The target is a bacterial four-helix bundle protein.

Target sequence: MKNFRTYQLAISFNREAAKLKLPAYLKDQLQRAAASIALNLAEGAGRFGRKDQRRFFNIALASLRECQAVLDLHSVENSPLKELADTLGAHLYKLMQAC

Starting minibinder sequence: SRRELRRALRELERSADRLVEALPGADAEELQRLRREVARWLRAAFELQARYPEAADEVERLALRVAGALEESGERVRS

In silico complex, binder last:
């Protein structure tokens, strides 16, 4: 199931992001953006319209881009987390393409 | 506190159990409601994980159960 694999990746990303040591304001931003990925995947699930699903998946992808920007701006040297973000992004993009 | 965490985890698990039980039989209209409930559940789960990092394993386990049930129900209704 493609959507479930994307959920697995989003949940794993959330877990790993929560472990990072960052200044409080950036950790809050990262955690909110990371949570938004899974929340928008859930909002897209069960939608009948492909345009509606794509909109929610696009918000999830934008939230991931925000997470990546936080990681880049603060020179986070966590290659597994950055690789997980890249993998999650590829899966979100494929979900959007299938809509 | 540890007592507060245990109470919150029990409540989170009970909510997850109710969602996992309700999702397989949901028709299209009920799935719309349950989807929003899953989103609320995920928000609560991630907030608990952020407050209590030691809960991360349990939050992940519960979240995967709930997400799995939601995805299976979505596939069923879409087919």
């Amino acid at each position: 199931m493609k959507n479930f694999r994307t959920y697995q990746l989003a949940i794993s990303f959330n877990r790993e992001a929560a472990k990072l040591k960052l200044p409080a304001y950036l950790k809050d931003q990262l955690q909110r953006a990371a949570a938004s990925i899974a929340l928008n995947l859930a909002e897209g699930a069960g939608r009948f319209g492909r345009k509606d699903q794509r909109r929610f998946f696009n918000i999830a992808l934008a939230s991931l881009r925000e997470c990546q920007a936080v990681l880049d701006l603060h020179s986070v040297e966590n290659s597994p987390l950055k690789e997980l973000a890249d993998t999650l992004g590829a899966h979100l993009y494929k979900l959007m393409q299938a809509c | 506190s540890r007592r507060e965490l245990r109470r919150a985890l029990r409540e989170l698990e009970r909510s997850a159990d109710r969602l996992v039980e309700a999702l397989p039989g949901a028709d299209a209209e009920e799935l719309q409601r349950l989807r929003r409930e899953v989103a609320r559940w995920l928000r609560a789960a991630f907030e608990l994980q952020a407050r209590y990092p030691e809960a991360a394993d349990e939050v992940e386990r519960l979240a995967l159960r709930v997400a799995g049930a939601l995805e299976e129900s979505g596939e069923r209704v879409r087919s």

All structures and binding effects here were computed, and none has been tested by experiment.

## Mutant 1: Arg43→Pro

With Arg43→Pro, predicted affinity was far lower than for the template, the best design so far and here the starting one. Both side chains, in the binder's second helix, rested against target Leu39, but binder Leu31 lost contact with target Gly46. Proline lacks the backbone NH that a helix needs for hydrogen bonding, so it probably distorted this one.

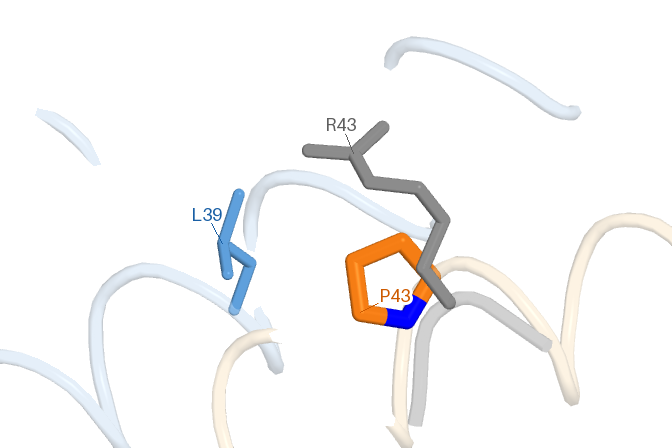
Arg43→Pro beside target Leu39, with the old side chain gray, the new one orange and target residues blue. Dashes in these pictures mark polar contacts in a single prediction; the text counts only contacts that most of the models share.

## Mutant 2: Ala39→Arg/Leu42→Met

My read on Ala39→Arg/Leu42→Met: probably no real difference in affinity. In the second helix, Arg39 formed a salt bridge with target Glu43, which alanine had only grazed, while Met42 kept target Ala38 and traded Leu39 for Ala42. Binder Arg35 lost its hydrogen bond to the target Glu43 backbone, so gains and losses may have cancelled. The template stayed.

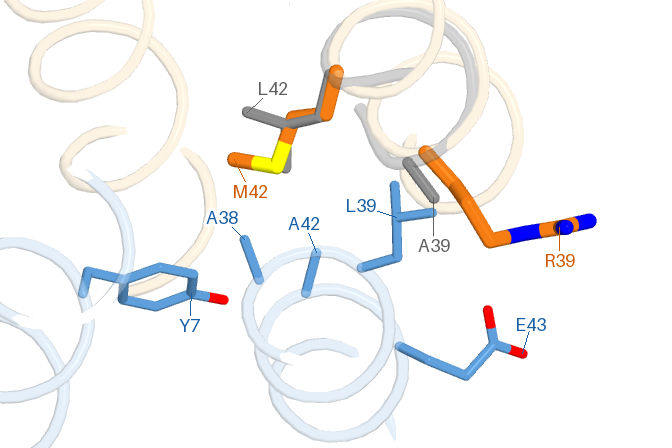
Ala39→Arg/Leu42→Met with target Ala38, Leu39, Ala42 and Glu43.

## Mutant 3: Glu72→Leu/Val77→Tyr

What Glu72→Leu/Val77→Tyr did to predicted binding was essentially nothing, and it was not kept. In the third helix, Leu72 gave up glutamate's contact with target Met1, and neither valine nor tyrosine at 77 touched the target consistently. The added hydrophobic surface apparently found no partner.

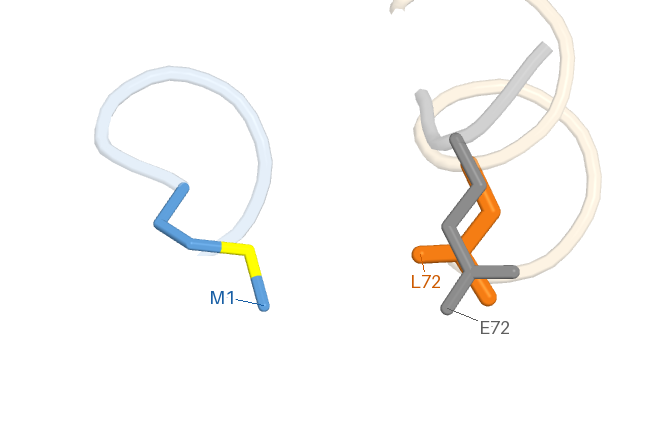
Glu72→Leu near target Met1.

## Mutant 4: Ala56→Met/Leu64→Phe

Predicted affinity for Ala56→Met/Leu64→Phe was higher than the template's. Met56, early in the third helix, lost alanine's backbone hydrogen bond to target Arg15 but still lay against that residue and reached Ala18 and Lys19. Phe64 took over leucine's place against target Gln8 and Ile11. Larger nonpolar side chains plausibly buried more surface, though neither can be credited alone. This became the template.

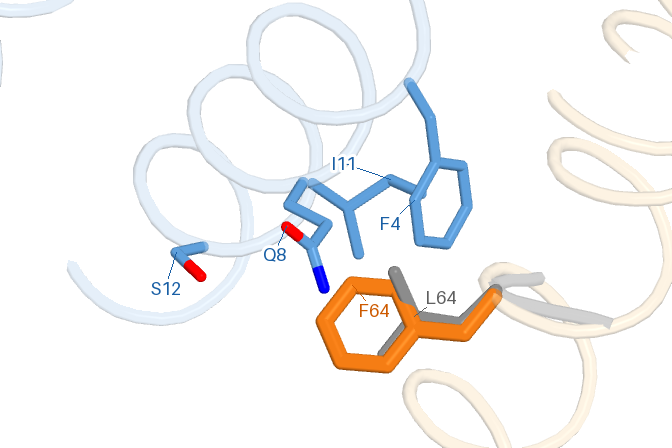
Leu64→Phe with target Phe4, Gln8, Ile11 and Ser12.

## Mutant 5: Phe64→Trp/Leu70→Asp

I read Phe64→Trp/Leu70→Asp as a probable large loss in affinity. Trp64 added contacts with target Phe4 and Tyr7, but Asp70 only brushed target Ala42 and Gly46, where leucine had nestled against Ala42 and Ala45. The binder also shifted. A carboxylate is costly to bury against alanines, although tryptophan's bulk may have contributed too. The template stayed.

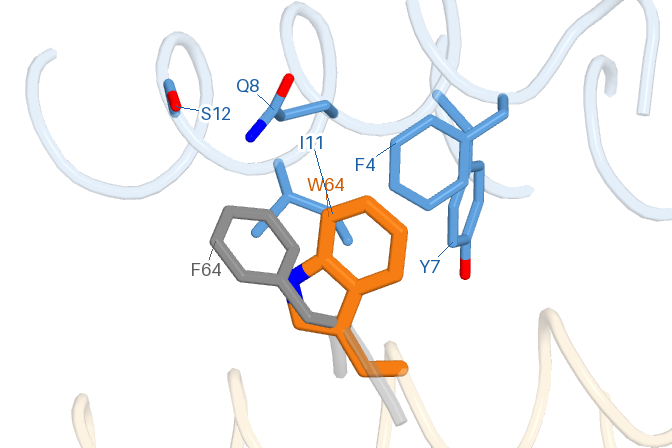
Phe64→Trp with target Phe4, Tyr7, Gln8 and Ile11.

## Mutant 6: Gly68→Met/Glu75→Ile

Gly68→Met/Glu75→Ile sharply reduced predicted binding and was dropped. In the third helix, Met68 reached target Met1 and Phe4, where glycine had hardly touched Phe4. Ile75, however, left the interface, giving up glutamate's hydrogen bonds to the backbone of target Met1 and Lys2. The new nonpolar contact perhaps failed to replace that polar attachment.

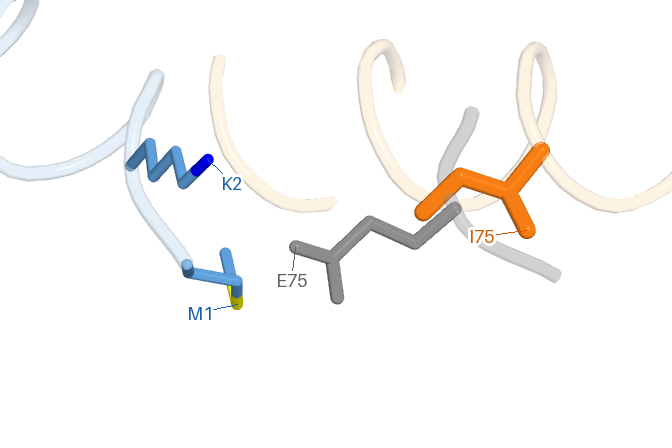
Glu75→Ile near target Met1 and Lys2.

## Mutant 7: Ala67→Gln/Gly74→Ala

For Ala67→Gln/Gly74→Ala, modeled affinity was higher. Ala67 had touched only target Tyr7, whereas the longer glutamine also reached Phe4 and Ala42. Further along the third helix, Ala74 lightly touched target Ala45 and Gly46, where glycine had made no lasting contact. Better filling of the interface and alanine's stronger helix preference could both have helped. The pair was carried into the new template.

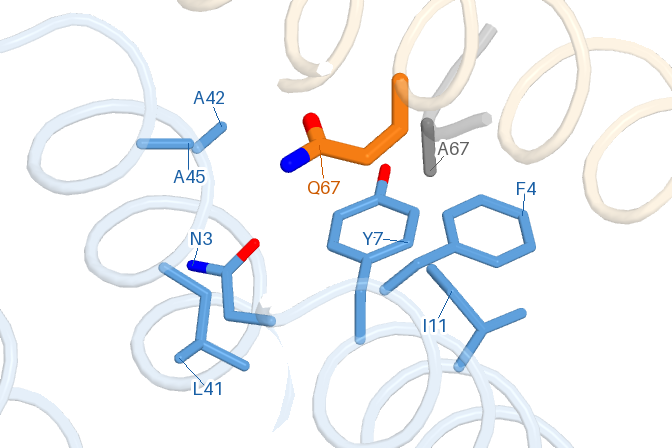
Ala67→Gln with target Phe4, Tyr7 and Ala42 among its neighbors.

## Mutant 8: Arg35→Gly/Met56→Leu

My read on Arg35→Gly/Met56→Leu: probably a loss in affinity. Binder Arg35 had formed a salt bridge with target Glu43 and lain along Gly46 and Arg47. Glycine kept none of this and may have loosened the second helix. Leu56 retained target Arg15 but not Lys19. Binder Arg43 picked up a salt bridge to target Glu43, evidently too little compensation, and the template stayed.

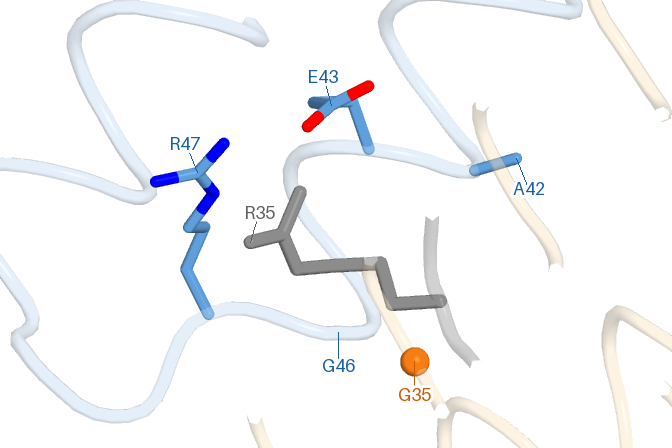
Arg35→Gly with target Glu43, Gly46 and Arg47.

## Mutant 9: Phe64→Ile/Glu75→Ile

Phe64→Ile/Glu75→Ile greatly weakened predicted binding and was discarded. In this template, binder Phe64 spanned target Phe4, Tyr7, Gln8 and Ile11, but isoleucine reached only Phe4. Glu75 no longer had a stable contact to lose, and Ile75 just grazed target Met1. The missing aromatic ring was the likelier cause, though Glu75→Ile had accompanied a large drop before.

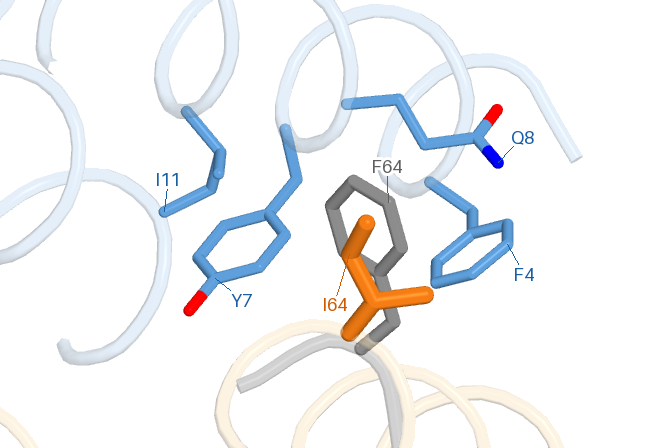
Phe64→Ile with target Phe4, Tyr7, Gln8 and Ile11.

## Mutant 10: Gly68→Arg

With Gly68→Arg, predicted affinity was similar to the template's. Arginine lay against target Phe4, which glycine had only skimmed, and other contacts held. Binder position 68 thus seemed to have room for a long, flexible side chain without profiting from it. Glycine was retained.

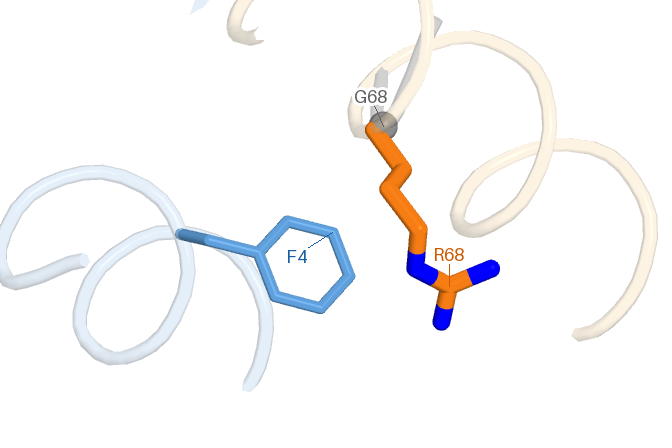
Gly68→Arg beside target Phe4.

## Mutant 11: Glu71→Ser

I read Glu71→Ser as a probable large loss in affinity. From the third helix, Glu71 had contacted target Asn3, Phe4 and Ala45 and hydrogen-bonded to the Phe4 backbone. Serine touched target Phe4 and Tyr7 but made no such bond. Carboxylates suit the exposed NH groups at the start of a helix, and serine was probably too short to substitute. Glu71 stayed.

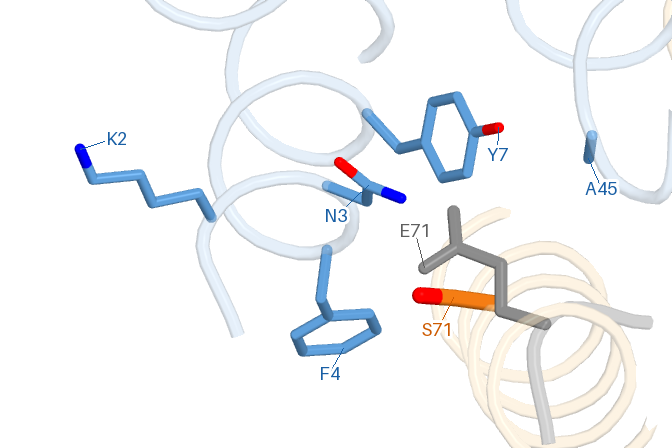
Glu71→Ser with target Asn3, Phe4, Tyr7 and Ala45.

## Mutant 12: Gln32→Trp/Phe46→Trp

Gln32→Trp/Phe46→Trp cut predicted binding severely, and no reliable bound arrangement emerged. In the template's second helix, Gln32 hydrogen-bonded to the target Gly46 backbone and touched Phe48, while Phe46 sat against target Ile11, Asn14, Ala35 and Ala38. Either tryptophan may have been too bulky, but there were no dependable new contacts to judge by. Neither was kept.

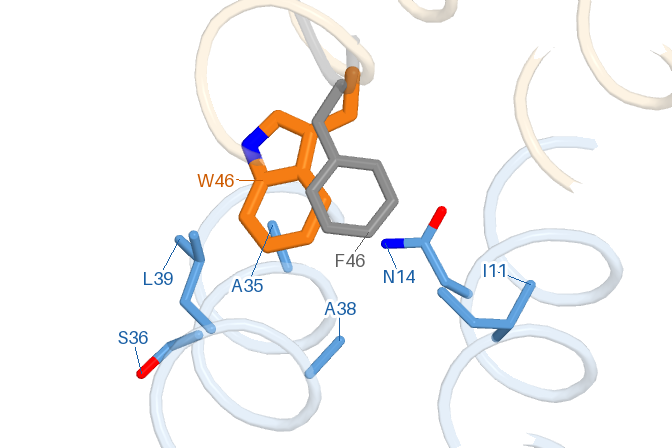
Phe46→Trp laid onto the template's pose, with target Ile11, Asn14, Ala35 and Ala38.

## Mutant 13: Arg43→Glu/Leu70→Ala

Predicted affinity for Arg43→Glu/Leu70→Ala was far lower, and its placement on the target was uncertain. Binder Arg43 had leaned on target Leu39, and binder Leu70 on target Ala42. Glutamate might have been repelled by nearby target Glu43, and alanine might have left a gap, but both explanations remained conjecture. The template stayed.

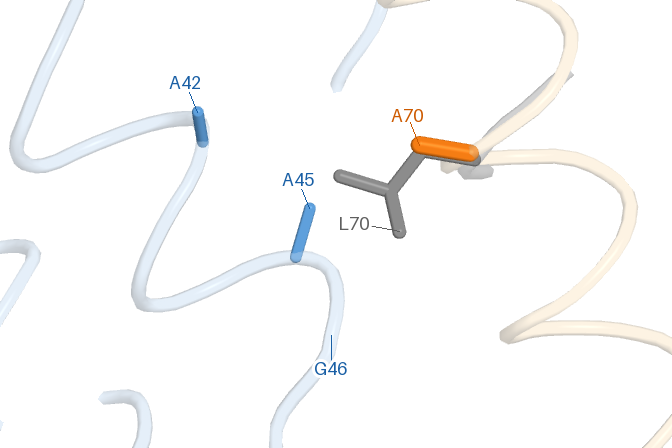
Leu70→Ala laid onto the template's pose, with target Ala42, Ala45 and Gly46.

## Mutant 14: Gln32→Asp/Gly68→Ile

My read on Gln32→Asp/Gly68→Ile: probably a loss in affinity. The binder adopted a different pose in which neither new residue held a target contact, so Gln32's links to target Gly46 and Phe48 were gone. Aspartate is shorter and lacks glutamine's amide donor. Isoleucine, branched close to the backbone, may also have fitted poorly where flexible arginine had been tolerated. Both were dropped.

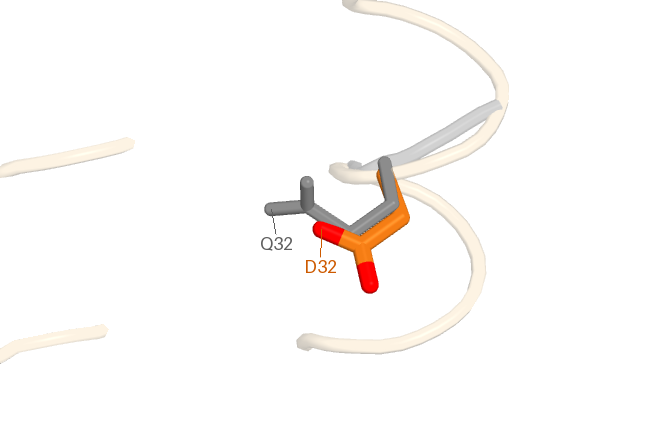
Gln32→Asp with the old binder laid onto the new pose, where no target residue is close enough to draw.

## Mutant 15: Leu42→Ile

What Leu42→Ile did to predicted binding was reduce it greatly. Binder Leu42 had fitted against target Tyr7, Ala38 and Leu39, and isoleucine lost Ala38. Since the two are isomers, shape probably mattered: isoleucine branches nearer the backbone and suits helices less well. Consistent with this, the unbranched methionine of mutant 2 had kept the Ala38 contact. Leucine stayed.

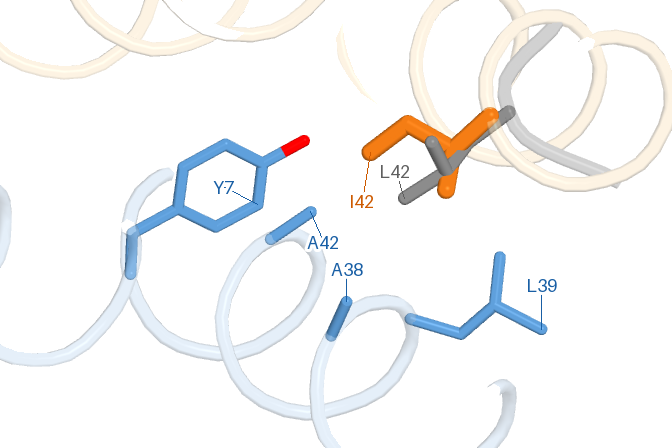
Leu42→Ile with target Tyr7, Ala38, Leu39 and Ala42.

## Mutant 16: Glu71→Trp/Val77→His

For Glu71→Trp/Val77→His, modeled affinity was far lower. Trp71 kept glutamate's neighbors and added target Met1, but lost the hydrogen bond to the Phe4 backbone, and binder Phe64 slipped off target Phe4 and Tyr7. His77 touched target Phe48, as valine did in this template. Together with the serine result, this suggested that the hydrogen bond mattered more than bulk. The template stayed.

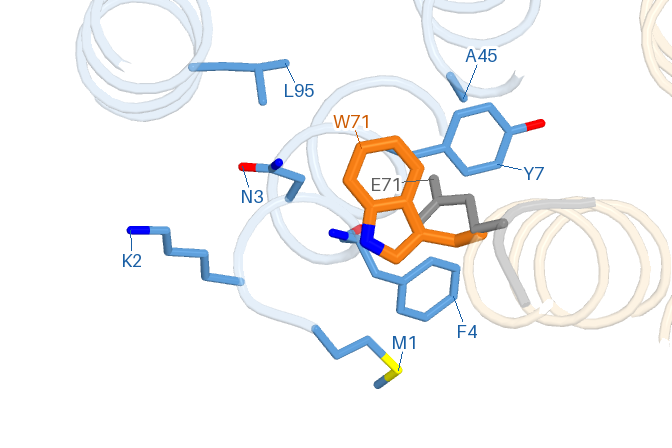
Glu71→Trp with target Met1, Asn3, Phe4 and Ala45.

## Mutant 17: Gln32→Ala/Arg35→Gln

I read Gln32→Ala/Arg35→Gln as a probable large loss in affinity. Ala32 no longer reached target Gly46 or Phe48. Gln35 replaced the salt bridge to target Glu43 with a neutral hydrogen bond, and binder Phe64 again lost target Phe4 and Tyr7. Weakening this end of the second helix may have unsettled the wider interface. Neither mutation was kept.

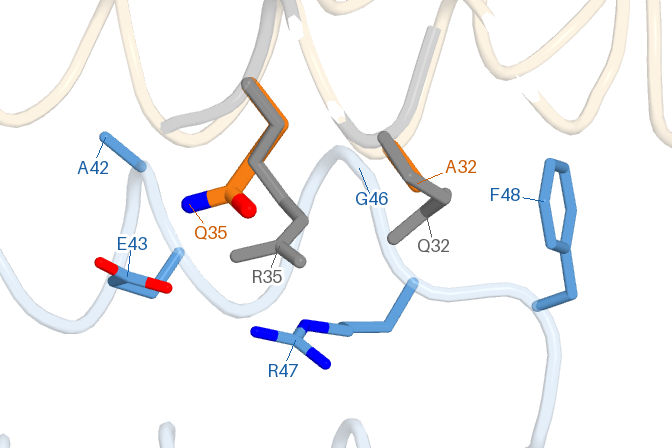
Gln32→Ala/Arg35→Gln with target Glu43, Gly46, Arg47 and Phe48.

## Mutant 18: Asp57→Ile/Gly68→Val

Asp57→Ile/Gly68→Val sharply reduced predicted binding and was discarded. The pose changed, leaving both new third-helix residues without lasting contacts. Isoleucine could not reproduce Asp57's salt bridge to target Arg15, and valine again put a β-branched side chain at 68, formerly beside target Phe4. Either could have displaced the binder.

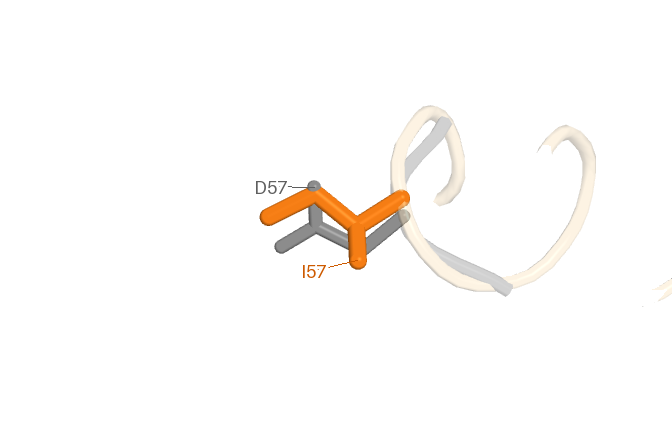
Asp57→Ile with the old binder laid onto the new pose, where no target residue is close enough to draw.

## Mutant 19: Ala39→Met

With Ala39→Met, predicted affinity was higher. Alanine had scarcely reached target Leu39 and Glu43, whereas methionine settled against Ala42 and Glu43. Binder Arg43 gained a salt bridge to target Glu43, and binder Leu70 added target Ala45 and Gly46, although Gln32's hydrogen bond was among the contacts lost. The flexible nonpolar chain probably filled spare room, and this became the template.

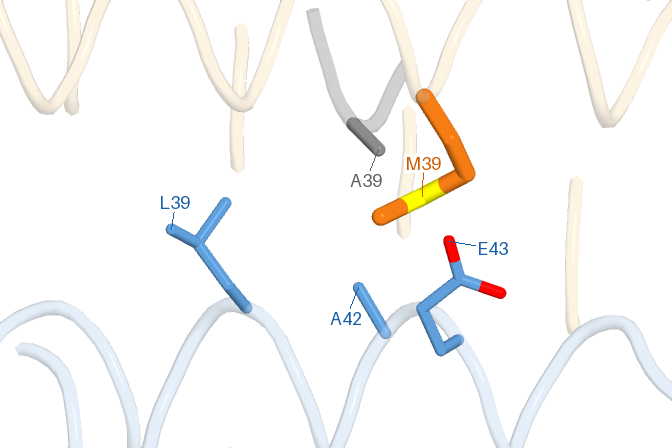
Ala39→Met with target Leu39, Ala42 and Glu43.

## What the predictions favor

The best design carried Ala39→Met/Ala56→Met/Leu64→Phe/Ala67→Gln/Gly74→Ala. It had a confidently modeled interface and was predicted to bind far better than the starting minibinder.

Final sequence: SRRELRRALRELERSADRLVEALPGADAEELQRLRREVMRWLRAAFELQARYPEAMDEVERLAFRVQGALEESAERVRS

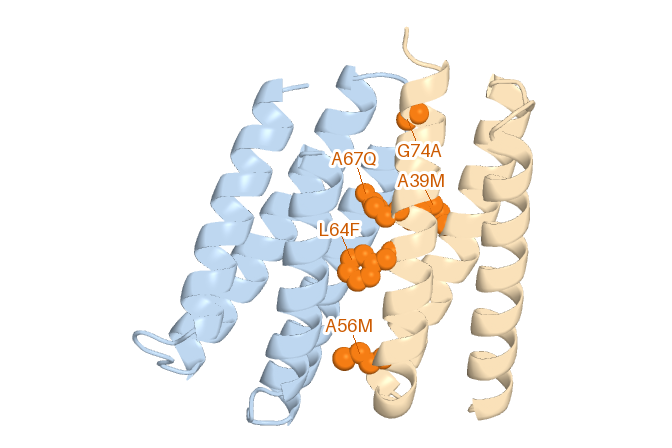
The final complex, with the target pale blue, the binder pale orange and side chains that differ from the start as orange spheres.

The predictions favor a well-fitted, largely nonpolar center. On the binder's second helix, that means Met39, Leu42 and Phe46 covering target Ile11, Ala35, Leu39 and Ala42. On the third, it means Phe64 and Gln67 against the target face bearing Phe4 and Tyr7, Leu70 and a small Ala74 near target Gly46, and Met56 along target Arg15. Of the retained mutations, only Ala39→Met was tested alone.

Around that center, they favor matched polar groups: binder Arg35 and Arg43 for target Glu43, binder Asp57 and Glu60 for target Arg15, and binder Glu71 for the target Phe4 backbone. Binder Gln32 appears worth keeping beside target Phe48, while changes at binder 72 and 77 brought no benefit.

The clearest things to avoid in the binder are proline at 43, isoleucine at 42 and loss of the hydrogen bond from 71. Paired mutations also argue, less directly, against tryptophan at 32 or 46, β-branching at 64 or 68, isoleucine at 75, a small or charged residue at 70, and removing the charges at 35 and 57.